A valine sits on a helix of the target with three aromatic rings from the binder gathered around it. That target is a MoaD/ThiS family protein from a Candidatus Bathyarchaeota archaeon, and the binder is a 123-residue nanobody. Every structure and every effect on binding described here is a prediction, presumably a reasonable guess but never a measurement.

The target sequence: MYRSNGNKRKRHIRRRSFITWGAALSINITVKFVGSLRNAIGKGRVKLTVNGADKTIRDLIGVIVEGFPQARRVLIDPELEDPRPNALIIVNGKEISVLNGLETILKDEDEVVFVPVSHGG

The starting nanobody: DVQLVESGGGLVQPGGSLRLSCAASGFTSSIKSMGWFRQAPGKEREFIGAIFVRYGFVFYAVSVKGRFTISRDNSKNTLYLQMNSLRPEDTAVYYCAADRSGFSESDGDWDYWGQGTLVTVSS

Numbering runs sequentially along each chain, not by an antibody scheme. The valine is target Val63, and the rings are Phe52, Tyr55 and Phe57 of the binder's second binding loop, CDR2. That loop also pairs its backbone with a target strand at Thr49 and Asn51. Each step modifies the baseline, meaning the best design so far.

What happens with Val58Thr in CDR2 and Glu105Asp in CDR3 together? Computed binding goes down sharply. Binder Val58 starts with a backbone hydrogen bond to target Thr49, while Glu105 has no steady partner. The variant cannot be placed reliably on the target, and this step cannot tell which substitution is responsible.

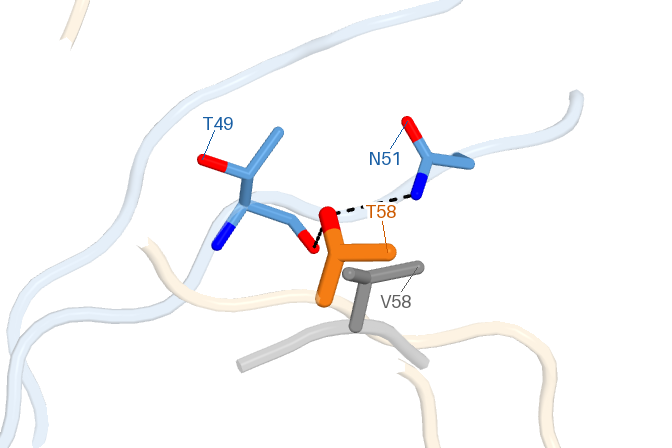
Val58Thr near target Thr49 and Asn51, with the old side chain gray, the new one orange and target residues blue. Throughout, dashed lines are the polar contacts of just the one model drawn; some don't hold up in repeat predictions, and the text doesn't count them.

How does Glu105Tyr fare alone? It underperforms badly in silico. An aromatic ring replaces a negative charge, and no dependable binding position emerges. Since the glutamate has no steady contact to lose, the contacts do not explain the drop.

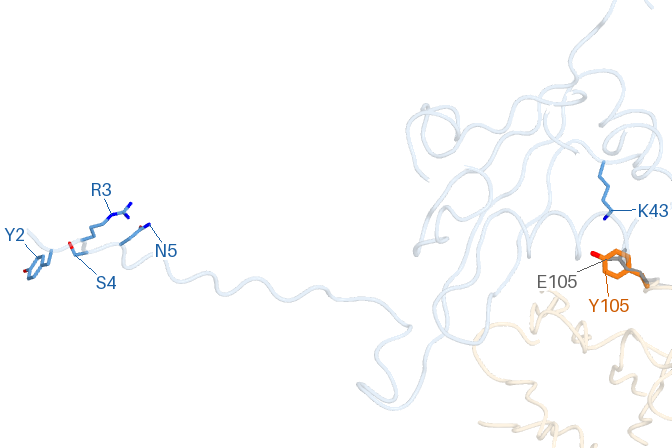
Glu105Tyr with target Tyr2, Arg3, Ser4, Asn5 and Lys43.

What about Phe103Leu, nearby in CDR3? This variant is expected to be a stronger binder, and it becomes the baseline. The phenylalanine rests against target Gly67, whereas the leucine only grazes it. Glycine leaves the helix backbone exposed, and a smaller side chain may be easier to accommodate there.

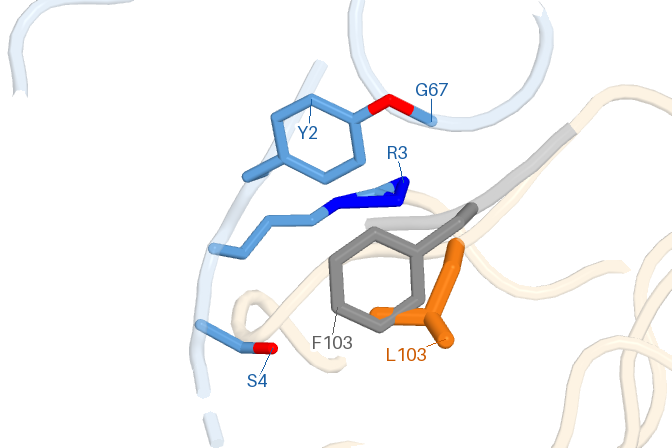
Phe103Leu with target Gly67, Tyr2, Arg3 and Ser4.

What does the same exchange do in CDR2, as Phe57Leu? Computed binding falls a long way. Binder Phe57 lies between strand and helix, touching target Leu48, Val50, Lys55, Asp59, Leu60, Val63 and Leu106. With leucine, the modelled complex becomes uncertain. This largely hydrophobic patch probably needs the breadth of the ring to cover it.

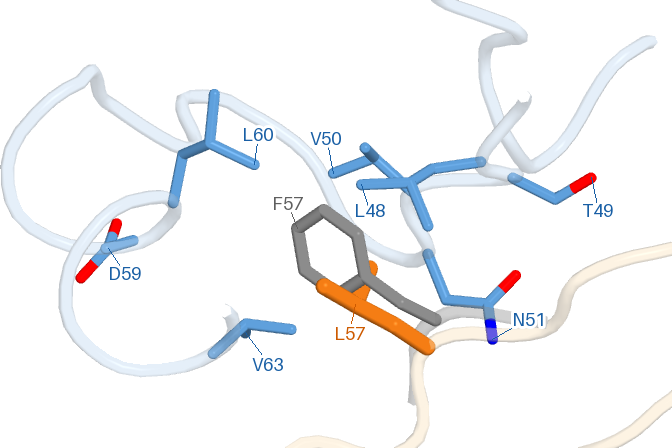
Phe57Leu among target residues including Leu48, Val50, Leu60 and Val63.

Does Glu105Asp make a difference by itself? Yes, the result is expected to be a much weaker binder. In this baseline, binder Glu105 just brushes target Lys43. Aspartate keeps the charge but is one carbon shorter, and the variant has no clear placement. Reach may matter, though so faint a contact is thin evidence.

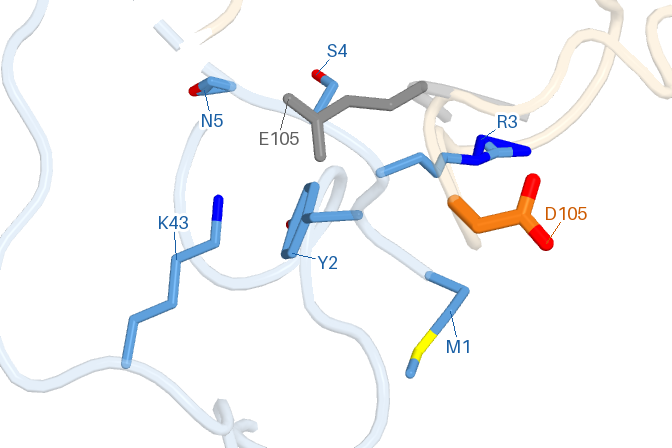
Glu105Asp laid onto the earlier design's pose, with target Lys43 and Met1 through Asn5.

Where does Asp99Ile, also in CDR3, take the design? It outperforms the baseline in silico by a wide margin and is carried forward. Neither residue makes steady contact with the target, but binder Leu103 now settles against target Gly67 and forms a backbone hydrogen bond with it. Replacing a charge with a branched hydrophobic side chain may favor a loop shape that meets the helix.

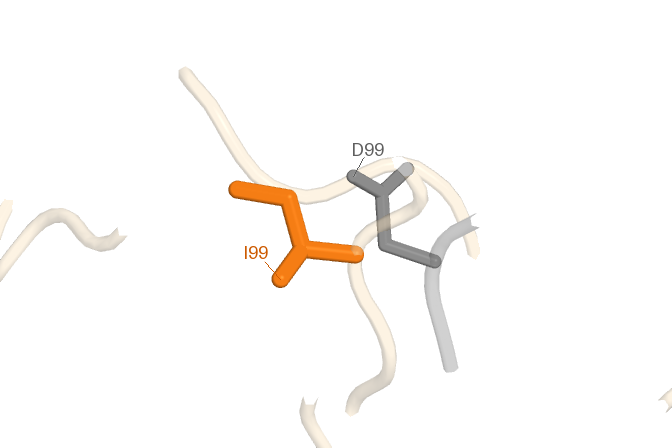
Asp99Ile, with no target residue close enough to be drawn.

What comes of pairing Val58Thr with Trp110Tyr in CDR3? Computed binding goes down steeply. Binder position 58 keeps its backbone bond to target Thr49, and position 110 has no steady contact either way, yet Leu103 loses its hold on target Gly67. The tryptophan might support CDR3 from within, or the polar threonine might suit its strand less well. The two effects cannot be separated.

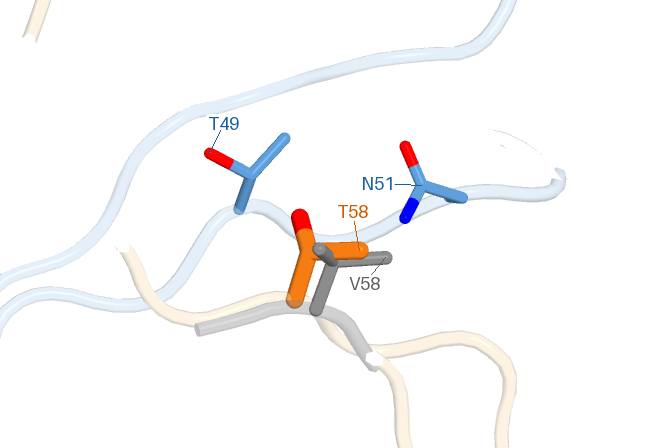
Val58Thr beside target Thr49 and Asn51.

How does the design respond to Glu105Trp? It underperforms heavily in silico. Binder Glu105 by now forms a salt bridge with target Lys43. Tryptophan instead lies against target Lys43, Val46 and Phe68 and hydrogen-bonds to the backbone of Ile41. Other contacts shift too: binder Arg54 gains a salt bridge to target Glu66, but binder Lys32 leaves that residue, and binder Tyr55 loses target Lys55 and Asp59. The new contacts apparently do not repay the disturbance.

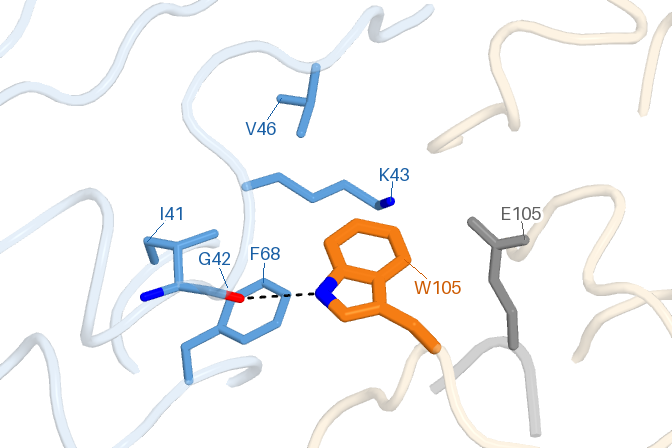
Glu105Trp with target Ile41, Gly42, Lys43, Val46 and Phe68.

What if Phe52Val and Val58Trp redistribute the bulk in CDR2? The prediction is a far weaker binder. Binder Phe52 spans target Val63, Glu66 and Gly67, while valine reaches only Glu66. The tryptophan keeps the backbone bond and adds contacts with target Thr49 and Asn51, but binder Phe57 slips off target Leu48. Lost helix coverage is a plausible cause, although neither substitution is tested alone.

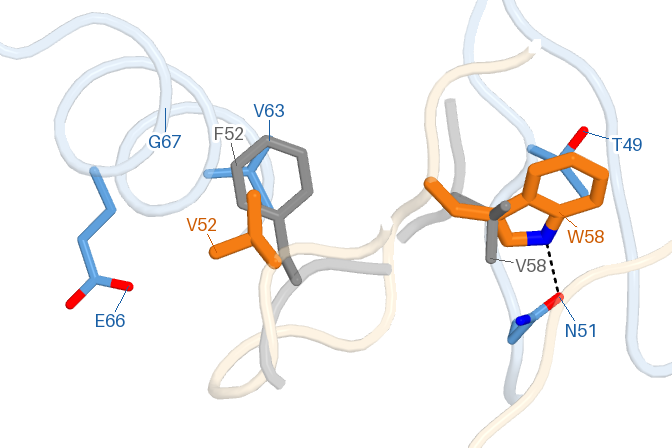
Val58Trp and Phe52Val with target Thr49, Asn51, Val63, Glu66 and Gly67.

What does Gly102His do in CDR3? Computed binding stays about level, and the baseline keeps its glycine. Binder Gly102 makes a backbone hydrogen bond with target Glu66. Histidine trades this for contact with target Pro69, and binder Leu103 releases target Gly67. The new packing may roughly offset those losses.

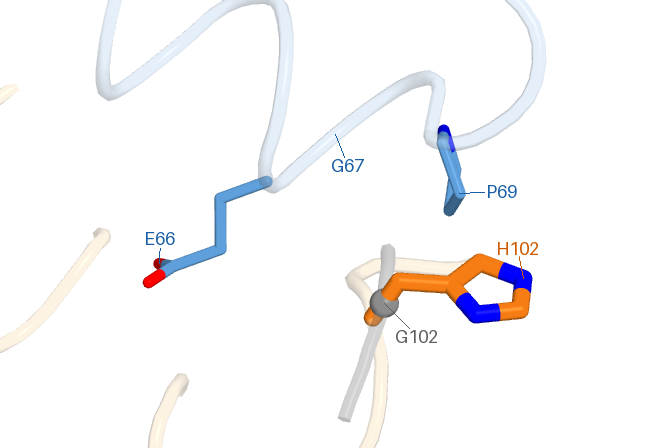
Gly102His with the old binder laid onto the new pose, near target Glu66, Gly67 and Pro69.

And Gly102Phe, combined with Tyr55Phe in CDR2? The pair underperforms greatly in silico. Binder Phe102 touches target Glu66 and Pro69, but both CDR3 backbone bonds to the helix disappear. Without its hydroxyl, binder residue 55 also loses target Asp59. Histidine gives up the same backbone bonds at no evident cost, so the missing hydroxyl or the bulkier, nonpolar ring at 102 may be to blame.

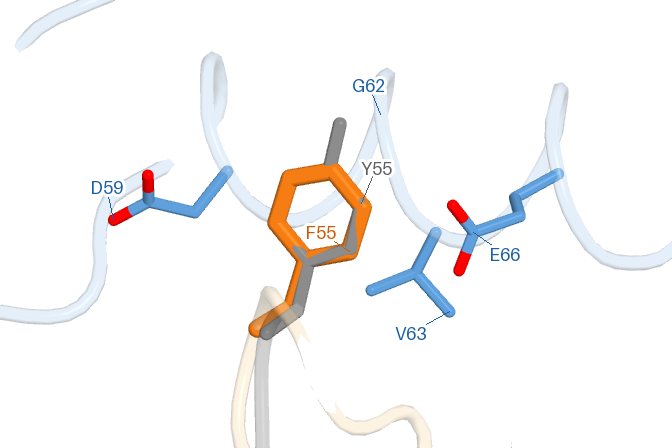
Tyr55Phe with target Asp59, Gly62, Val63 and Glu66.

How does a flexible side chain compare with a ring, in Phe52Met? Computed binding drops substantially. Methionine still reaches target Val63 and Glu66 but misses Gly67. A flat, rigid ring probably sits better on the shallow surface that a glycine leaves on a helix.

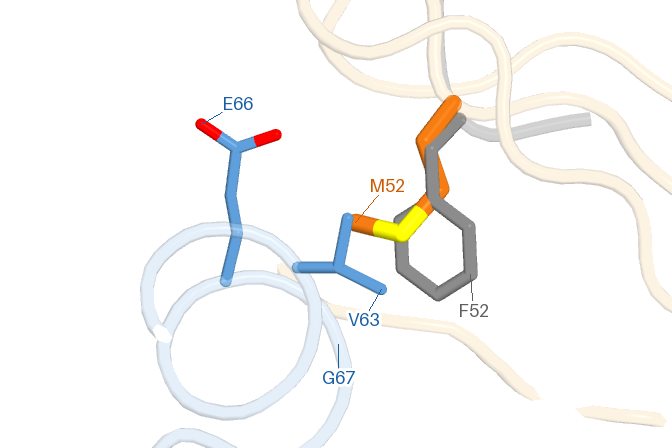
Phe52Met with target Val63, Glu66 and Gly67.

What is the effect of Phe52Ile together with Tyr55Phe? This design is expected to bind much more weakly. Isoleucine retains only target Glu66 of the ring's three partners, and binder residue 55 loses its hydrogen bond to target Lys55. Binder Arg54 and Phe59 gain contacts without rescuing the design. The result fits a need for the ring at 52, though the second substitution may contribute.

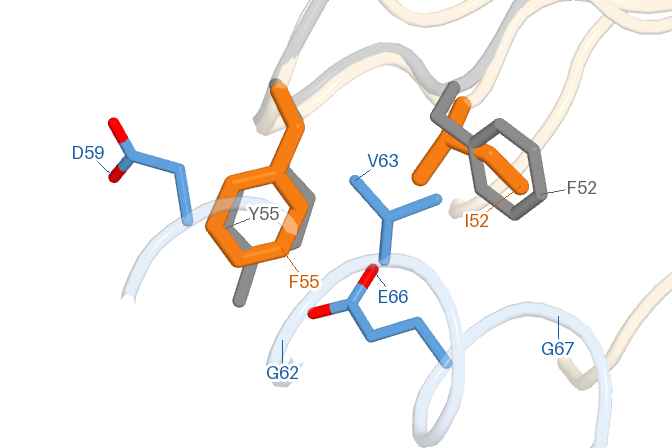
Tyr55Phe and Phe52Ile with target Asp59, Gly62, Val63, Glu66 and Gly67.

How do Ser33Ile in CDR1 and Gly56Ser in CDR2 fare together? Computed binding goes up, and both join the baseline. Binder Gly56 only skims target Thr49 and Asn51, whereas serine sits against Asn51 and makes the backbone hydrogen bond also seen in the starting design. Binder Ile33 lightly touches target Glu66 and Gly67, where Ser33 has no steady contact. Either substitution could supply the gain, which comes even though binder Glu105 loses its salt bridge.

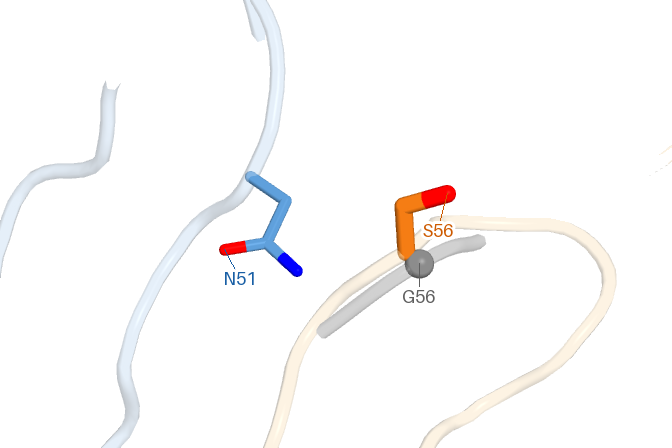
Gly56Ser beside target Asn51.

What does a positive charge do, as in Phe52Lys? The variant severely underperforms in silico. Lysine could in principle pair with target Glu66, but no trustworthy arrangement of the complex appears. Losing the ring over target Val63 and Gly67 is again the likely cost.

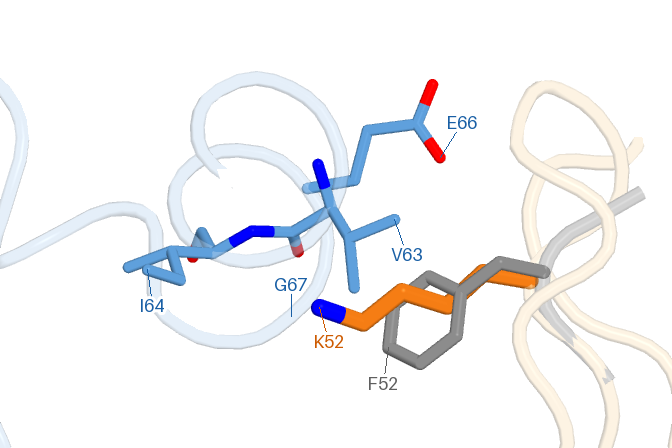
Phe52Lys laid onto the earlier design's pose, with target Val63, Ile64, Glu66 and Gly67.

The best design overall carries Ser33Ile, Gly56Ser, Asp99Ile and Phe103Leu. Its interface is predicted with confidence, and it is expected to be a much stronger binder than the start.

Its sequence: DVQLVESGGGLVQPGGSLRLSCAASGFTSSIKIMGWFRQAPGKEREFIGAIFVRYSFVFYAVSVKGRFTISRDNSKNTLYLQMNSLRPEDTAVYYCAAIRSGLSESDGDWDYWGQGTLVTVSS

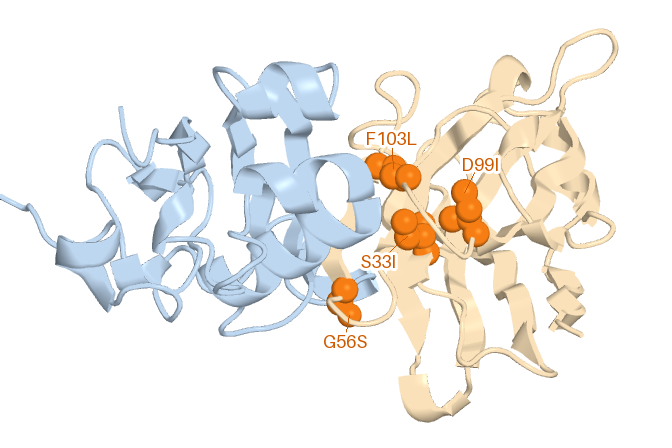
The whole final complex, with the target pale blue, the binder pale orange and side chains that differ from the start as orange spheres.

For this target, the predictions favor an aromatic CDR2. Binder Phe57 covers the hydrophobic patch between strand and helix, Phe52 lies across target Val63 and Gly67, and Tyr55 follows the helix, though its hydroxyl is never tested alone. Binder Ser56 and Val58 add backbone pairing with target Asn51 and Thr49. In CDR3, the predictions prefer isoleucine at 99 and leucine at 103, with the loop's backbone meeting target Glu66 and Gly67, and they accept glycine or histidine at 102.

The predictions argue against replacing the rings at binder positions 52 and 57 with aliphatic side chains, or putting lysine at 52. They also favor keeping Glu105 over aspartate, tyrosine or tryptophan, for reasons its contacts leave unclear. Bulk that adds contacts at the edge of the site while loosening the central aromatic rings is best avoided.